The target, a DUF1642 domain-containing protein: MAEKKNNATKSDVAAAQAAQKIPKAEKKPLDKFGKKEVFKASDKVEYTFQFPGTRAAQAILDESKNGYGVIVDSVYYERIMKDVIVEPLGLDLDYWDEHEGYREVMNAADNFLGGLLN

The starting minibinder, 78 residues: MSRRERQVAMIRRQAEKMAGDFRETSATPEQLAKAELMLQSAIEQGASPRAVRWLIRDLAEVLTAEDIEALIRRLEAQ

Predicted complex (target, then binder):
Amino acid sequence: MAEKKNNATKSDVAAAQAAQKIPKAEKKPLDKFGKKEVFKASDKVEYTFQFPGTRAAQAILDESKNGYGVIVDSVYYERIMKDVIVEPLGLDLDYWDEHEGYREVMNAADNFLGGLLN
Amino acid sequence: MSRRERQVAMIRRQAEKMAGDFRETSATPEQLAKAELMLQSAIEQGASPRAVRWLIRDLAEVLTAEDIEALIRRLEAQ
Repeated sequence: MAEKKNNATKSDVAAAQAAQKIPKAEKKPLDKFGKKEVFKASDKVEYTFQFPGTRAAQAILDESKNGYGVIVDSVYYERIMKDVIVEPLGLDLDYWDEHEGYREVMNAADNFLGGLLN
Repeated sequence: MSRRERQVAMIRRQAEKMAGDFRETSATPEQLAKAELMLQSAIEQGASPRAVRWLIRDLAEVLTAEDIEALIRRLEAQ
């Protein structure tokens, strides 16, 4: 009767990990949370991205949308700078009045976030 | 080309990039109406290529390729 090898825990794990890959292949999902990437902008300044986890990343997307479900760039980029770019700290939209690379860094951070949510 | 026409063209280009990602089952009338409002909002606010990419990704979960094509044609005709 008991599903000893896969007991109810496997069913619970699958349900709880709907947003995560089942660890059949290897430990790749473990490397995803907290993963860092250094992006060197064309002006040579380095920006470090860190994946905040699937739940936090999805919240960034959801909370950046207007009432019609369309992302508002300024809200989204502020969240990217707050929760994804971990070095340098304290970035905001005004930072880019004095630093080159606004579009390339925002684009790179977005690609980083979206790639890990794929 | 007007600003609006550029926005609609951007939407079309993104939908074409993702042509293989759309559903097989046609959307309901309610889903189509909501999708049209979402696309109109993106046009009105001048949504960036990135915002359009996320929008089309969301719409691919609901619409078929034929559905999105019909909506885009309507937007182009306006």

The site on the target combined a loop (Lys65, Asn66, Tyr68, Val70, Ile71) with helical residues including Leu61, Asp73, Tyr76, Tyr77, Asp110 and Gly114. The binder's helix 2 lay against the loop, while its helix 3 touched both parts. All structures and binding effects here were computed, and none is an experimental finding. Each variant was made from the current lead, the best design up to that point, and compared with it.

### Variant 1: R53F

The binder's Arg53, in helix 3, formed a salt bridge with target Asp110. With phenylalanine there, predicted affinity was lower. No reliable binding pose emerged, but an aromatic ring cannot pair with a carboxylate as arginine does, which probably explains the drop.

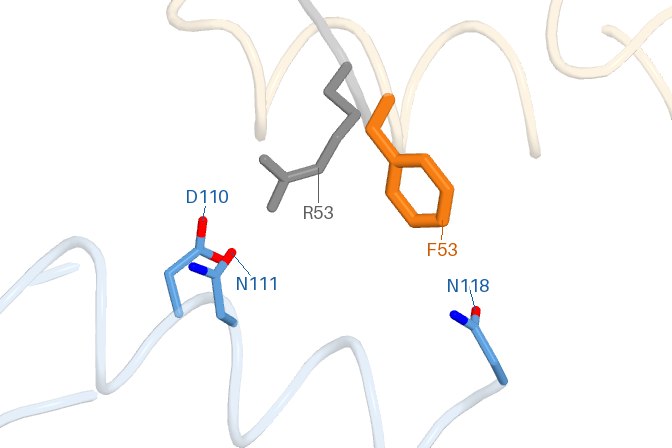
R53F beside target Asp110, Asn111 and Asn118, with the old side chain gray, the new one orange and target residues blue. In every panel, a dashed line is a polar contact in that particular model; some don't hold up in repeat predictions, and the text doesn't count them.

### Variant 2: A51L

Leucine replaced the binder's Ala51, which rested against target Ile71 from helix 3. The mutation was expected to reduce affinity sharply. The complex could not be modelled with confidence, perhaps because a space suited to a methyl group had no room for leucine.

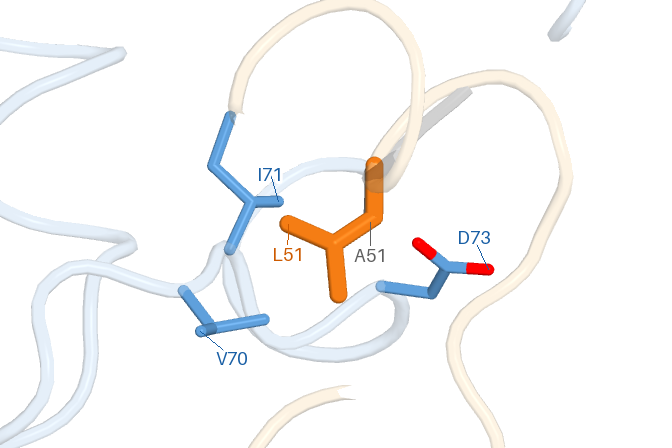
A51L overlaid on the earlier pose, with target Val70, Ile71 and Asp73.

### Variant 3: M38S, W54V

In the binder, Met38 grazed the target loop from helix 2, while Trp54 in helix 3 lay against target Leu61, Ile71 and Gly114 and hydrogen-bonded to Asp110. The double mutant was far inferior by the score and had no dependable pose. Valine lacks both the broad surface and the ring NH of tryptophan, a likely cause, although M38S may have contributed.

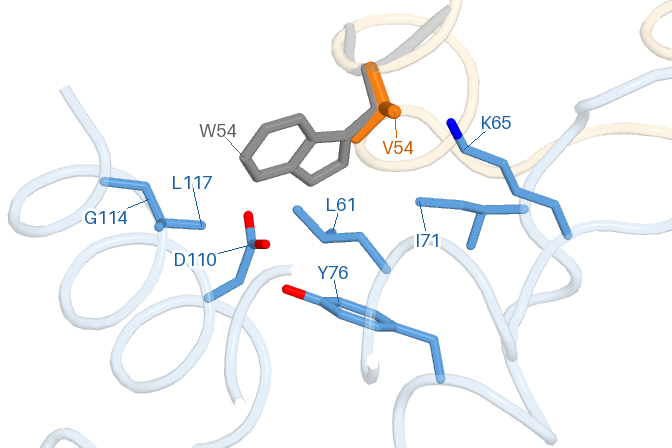
W54V overlaid on the earlier pose, with target residues including Leu61, Ile71, Asp110 and Gly114.

### Variant 4: R53K

The binder's Arg53, the partner of target Asp110, became lysine. Predicted affinity was higher, and this variant became the current lead. Lys53 kept the salt bridge, while the binder's Arg50 lost its own bridge to Asp110 and its packing against target Tyr76. Retaining the charge plausibly separated lysine from phenylalanine, but the contacts did not explain its advantage over arginine.

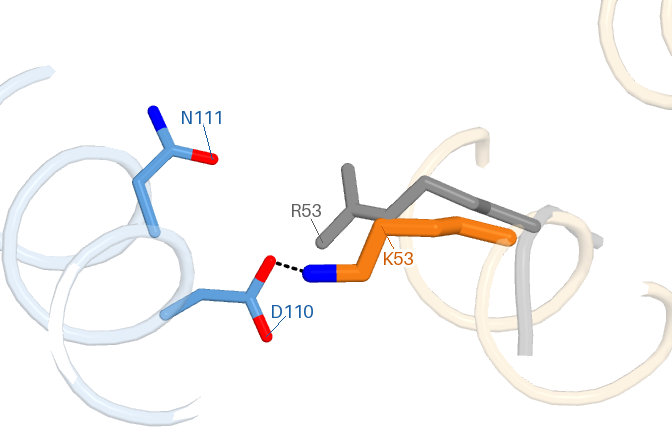
R53K beside target Asp110 and Asn111.

### Variant 5: S41M, S48H, K53R

Three binder residues changed: Ser41 in helix 2, against target Tyr68; Ser48 in a loop, hydrogen-bonded to target Asp73; and Lys53, paired with target Asp110. Predicted affinity was much lower, and the binder's placement became uncertain. Arginine had already done worse than lysine at 53, and bulkier replacements for the serines may have added crowding.

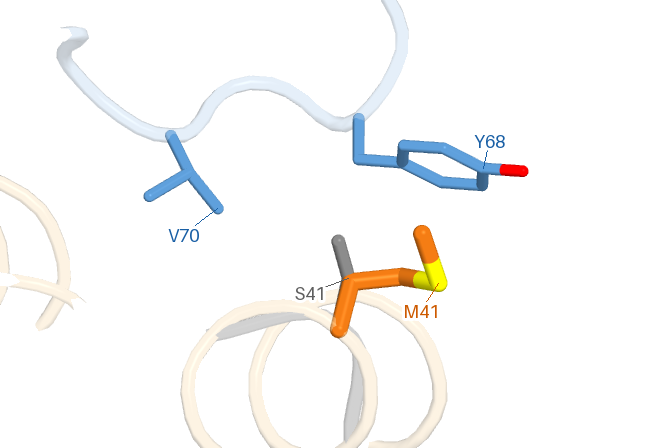
S41M superimposed on the earlier pose, near target Tyr68 and Val70.

### Variant 6: A42Q, Q45Y, R50Q

On binder helix 2, Ala42 touched target Val70 and Gln45 hydrogen-bonded to target Asn66. On helix 3, Arg50 contacted target Tyr77, Asn107 and Asp110. Replacing all three was expected to reduce affinity greatly. No trustworthy pose resulted, so crowding of the target loop by the larger residues at 42 and 45 was only a guess.

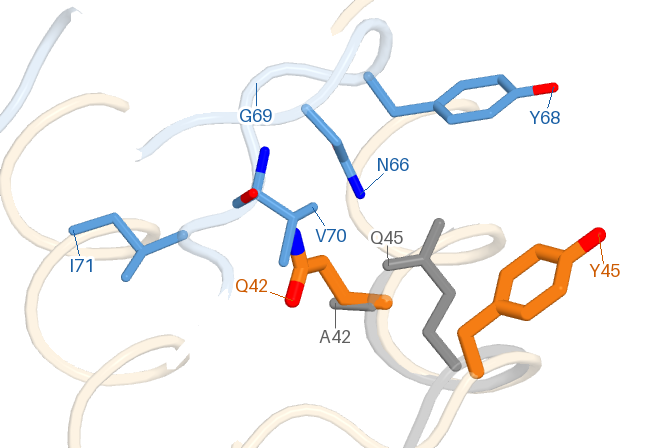
Q45Y and A42Q superimposed on the earlier pose, near target Asn66, Tyr68, Gly69, Val70 and Ile71.

### Variant 7: S41D, K53P, R57L

The binder's Ser41 and Lys53 met target Tyr68 and Asp110, respectively, and its Arg57, in helix 3, hydrogen-bonded to target Asn118 and the Gly114 backbone. By the score, the variant was far inferior. It gave no convincing complex. Proline was the main suspect, since it removes the charge and tends to break helices, but it was not tested alone.

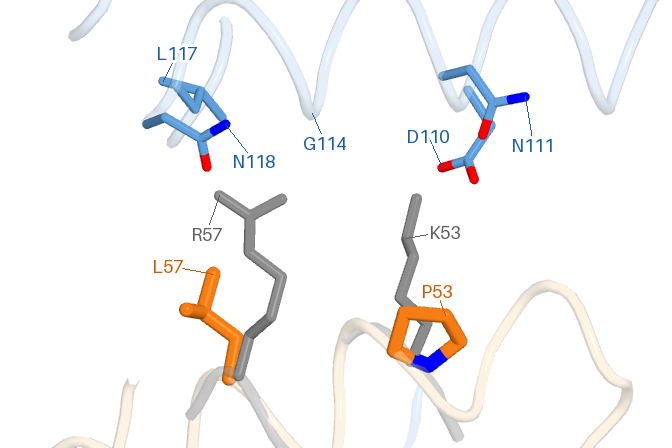
R57L and K53P placed on the earlier pose, with target residues including Asp110, Gly114 and Asn118.

### Variant 8: D58W

Tryptophan replaced Asp58 of binder helix 3, which formed a salt bridge with target Lys65. Much lower predicted affinity followed, with no reliable pose. Loss of the charge pair, the bulk of the indole ring or both could have been responsible.

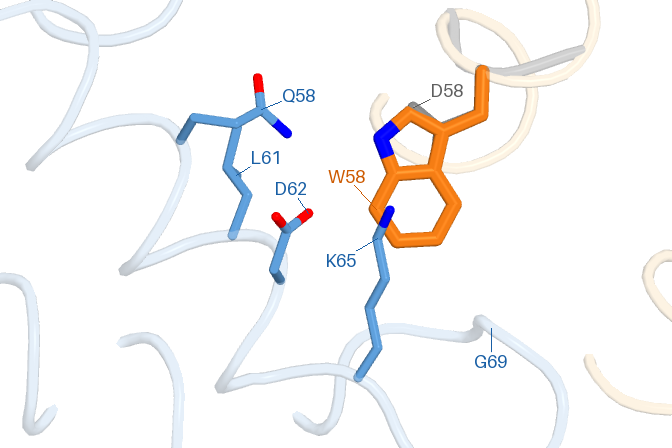
D58W placed on the earlier pose, with target residues including Leu61, Asp62 and Lys65.

### Variant 9: S41G, D58A

Both mutations trimmed binder side chains, Ser41 against target Tyr68 and Asp58 opposite target Lys65. The pair was expected to reduce affinity severely, and the binding geometry was unresolved. A drop without added bulk suggested that the salt bridge itself mattered, though glycine could also have destabilized helix 2.

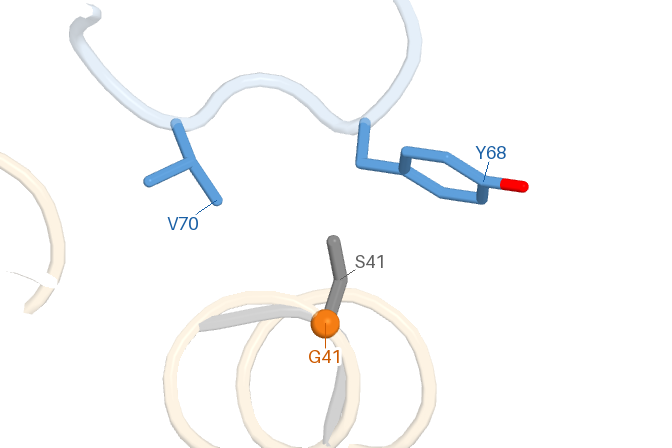
S41G overlaid on the earlier pose, beside target Tyr68 and Val70.

### Variant 10: S41G, A47E, S48Q

Besides Ser41, which met target Tyr68, this variant changed two binder loop residues: Ala47, in slight contact with target Val70, and Ser48, hydrogen-bonded to target Asp73. It proved far inferior by the score and could not be placed confidently. Glutamine may have been too long to preserve the hydrogen bond, but the three effects could not be separated.

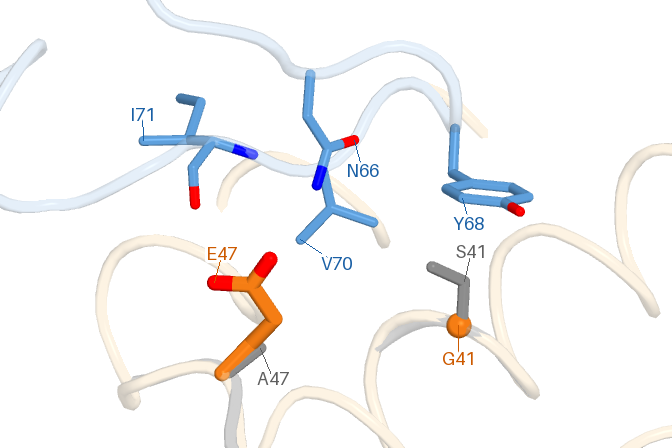
S41G and A47E overlaid on the earlier pose, beside target Asn66, Tyr68, Val70 and Ile71.

### Variant 11: V8I, K53R

Val8, in binder helix 1, had no consistent contact with the target, whereas Lys53 paired with target Asp110. Predicted affinity came out lower. Ile8 stayed off the interface, Arg53 kept the salt bridge, and the binder's Ser41 gained a hydrogen bond to target Asn66. These contacts did not account for the decline, though it agreed with variant 4's preference for lysine.

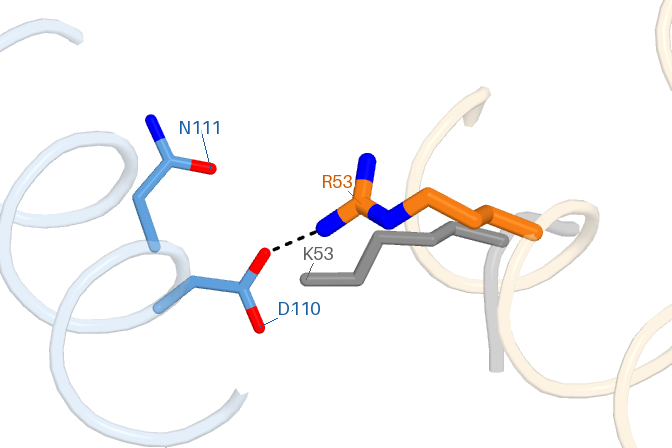
K53R beside target Asp110 and Asn111.

### Variant 12: A27G, R50Q

Ala27 sat in a binder loop with no lasting target contact. The binder's Arg50 hydrogen-bonded to target Tyr77 and Asn107 and leaned against both, as well as Asp110. Together the mutations were expected to enhance affinity, and both joined Lys53 in the current lead.

Gln50 kept the hydrogen bonds and still touched Asp110. The binder's Ser48 gained hydrogen bonds to target Tyr77 and, through its backbone, to Asp73. A shorter, neutral residue at 50 may have let that loop settle closer, although a contribution from A27G could not be excluded.

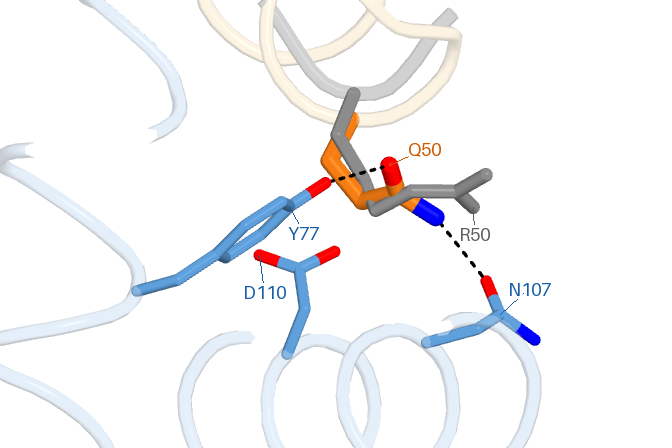
R50Q beside target Tyr77, Asn107 and Asp110.

### Variant 13: Q40L, Q45M, Q50M

Three binder glutamines gave way to hydrophobic residues. Gln40, in helix 2, had no regular target contact; Gln45 touched target Val70 and hydrogen-bonded to Asn66 and the Ile71 backbone; Gln50 contacted target Tyr77, Asn107 and Asp110. The variant was superior by the score and became the current lead.

Met50 nestled against target Ile71, Asp73, Tyr76 and Tyr77, Met45 kept only the Val70 contact, and Leu40 remained outside the interface. The binder's Ser48 lost its newly gained hydrogen bonds, while Arg57 regained one to the target's Gly114 backbone. Nonpolar packing plausibly outweighed the lost hydrogen bonds, though no single mutation could be credited.

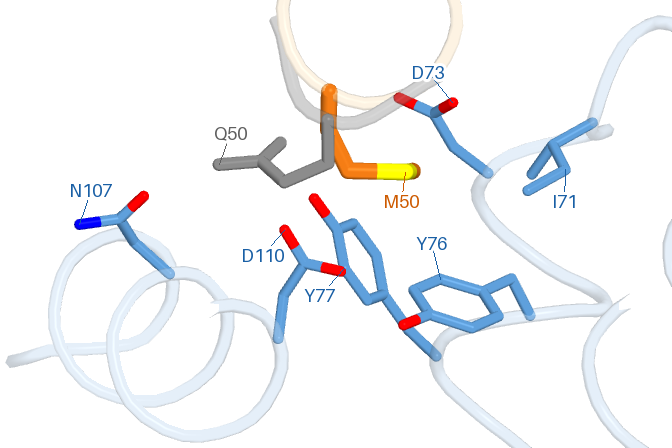
Q50M among target Ile71, Asp73, Tyr76, Tyr77, Asn107 and Asp110.

### Variant 14: M50K, K53Y, R57N

Along binder helix 3, Met50 covered the patch around target Tyr76, Lys53 paired with target Asp110, and Arg57 reached target Gly114 and Asn118. With all three replaced, predicted affinity was far lower and no credible pose remained. Tyrosine at 53 echoed the uncharged ring of variant 1, and lysine at 50 may have been costly to bury.

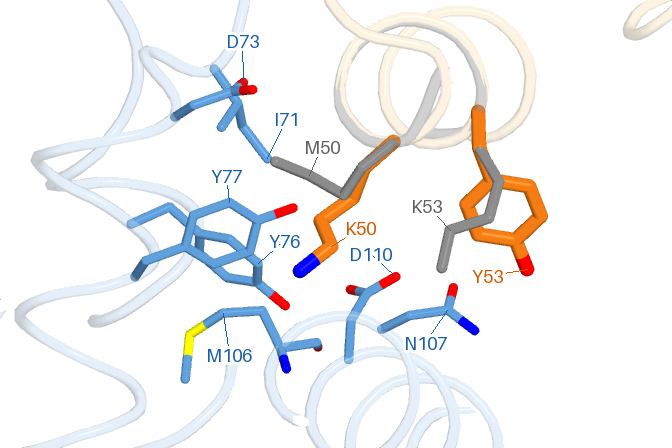
M50K and K53Y superimposed on the earlier pose, with target residues including Tyr76, Tyr77 and Asp110.

### Variant 15: A42S, K53R, L55V

The binder's Ala42 lay against target Val70, Lys53 paired with target Asp110, and Leu55 in helix 3 brushed target Gly69 and Val70. Predicted affinity was essentially unchanged, so the current lead stayed. Ser42 and Val55 both packed against Val70, Arg53 held the salt bridge, and the binder's Ser41 gained a hydrogen bond to target Asn66. These conservative changes seemed to preserve the interface, with any cost of arginine perhaps offset by the others.

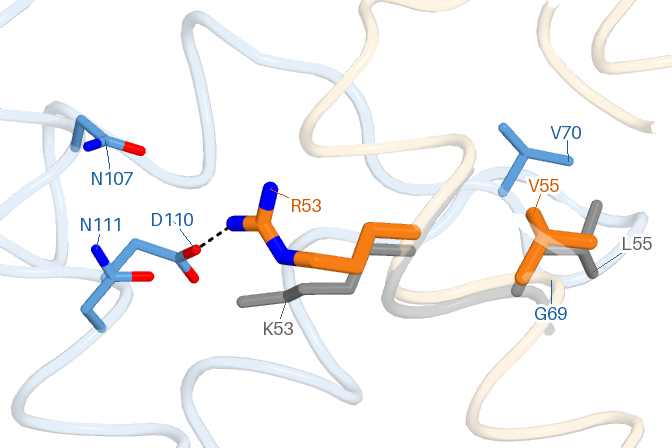
K53R and L55V with target Gly69, Val70, Asn107, Asp110 and Asn111.

### Variant 16: L37P

Proline replaced Leu37 in binder helix 2, which by then only skimmed target Tyr68. The variant was about level by the score and was not kept. Pro37 packed against Tyr68, and that ring contact may have compensated for proline's usual cost in a helix.

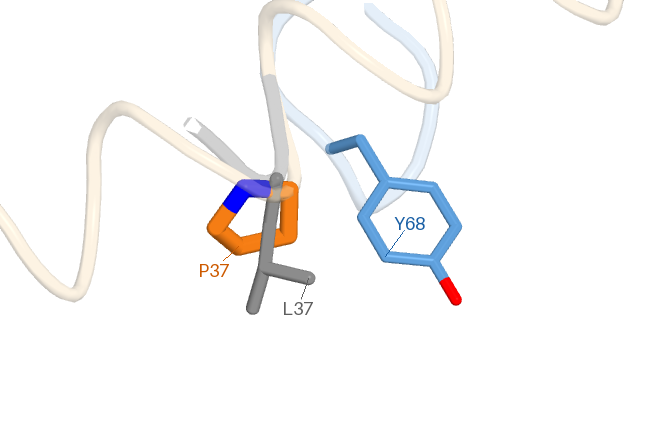
L37P beside target Tyr68.

### Variant 17: R57K

The binder's Arg57, hydrogen-bonded to target Asn118 and the Gly114 backbone, became lysine. Little change in affinity was expected, and arginine was retained. Lys57 made no persistent target contact, which suggested that those hydrogen bonds added little, at least while the position stayed positively charged.

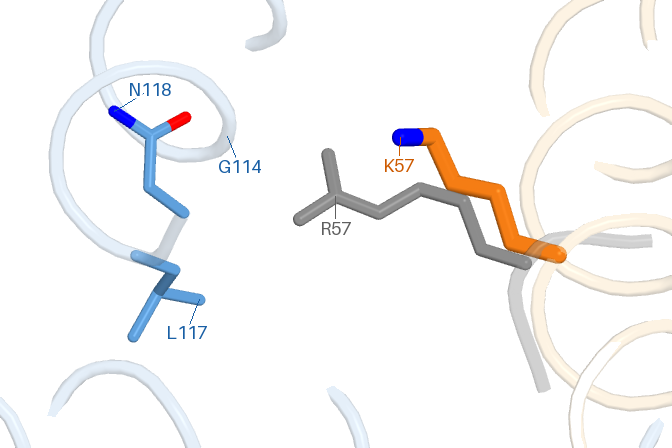
R57K near target Gly114, Leu117 and Asn118.

### Variant 18: L37Q, A51L, D58N

In the binder, Leu37 lightly touched target Tyr68, Ala51 sat against target Ile71, and Asp58 paired with target Lys65. Predicted affinity was much lower, with no dependable pose. A51L alone had caused a large drop in variant 2 and may have sufficed here, while neutralizing Asp58 could have added to it.

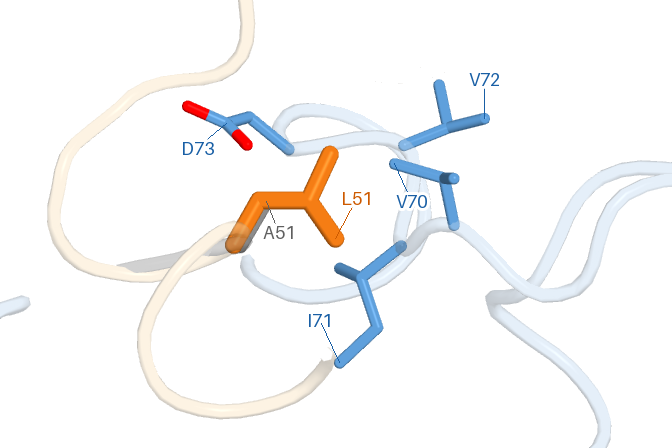
A51L placed on the earlier pose, near target Val70, Ile71, Val72 and Asp73.

### The final design and what the target wants

The best design was variant 13, which carried A27G, Q40L, Q45M, R50M and R53K relative to the start. Its predicted affinity was far higher than the starting design's, and its interface was modelled with confidence.

Final sequence: MSRRERQVAMIRRQAEKMAGDFRETSGTPEQLAKAELMLLSAIEMGASPMAVKWLIRDLAEVLTAEDIEALIRRLEAQ

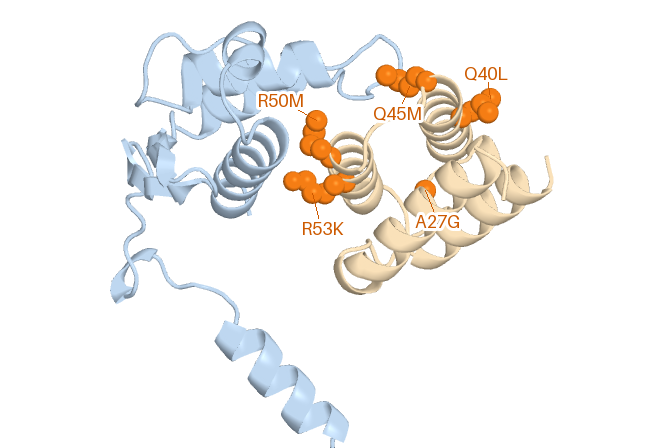
The whole final complex, with the target pale blue, the binder pale orange and side chains that differ from the start as orange spheres.

The predictions favored a binder with a hydrophobic center around target Val70 and Ile71: a small Ala51, a broad Trp54, and methionines at 45 and 50, the latter reaching target Tyr76 and Tyr77. The evidence for the tryptophan and methionines came from combined mutations. Around that center they favored complementary charges, with a positive residue at 53, preferably lysine, facing target Asp110, and Asp58 facing target Lys65. Small side chains persisted at binder positions 41, 42 and 48, against target Tyr68, Val70 and Asp73, respectively, while position 37 tolerated proline and 57 tolerated lysine.

The clearest things to avoid in the binder, by these predictions, were leucine at 51, phenylalanine at 53 and tryptophan at 58. More broadly, every variant that removed the charge at 53 or 58, shrank Trp54, or put a much larger residue at 41, 42 or 48 had lower predicted affinity, although most of those carried other mutations too.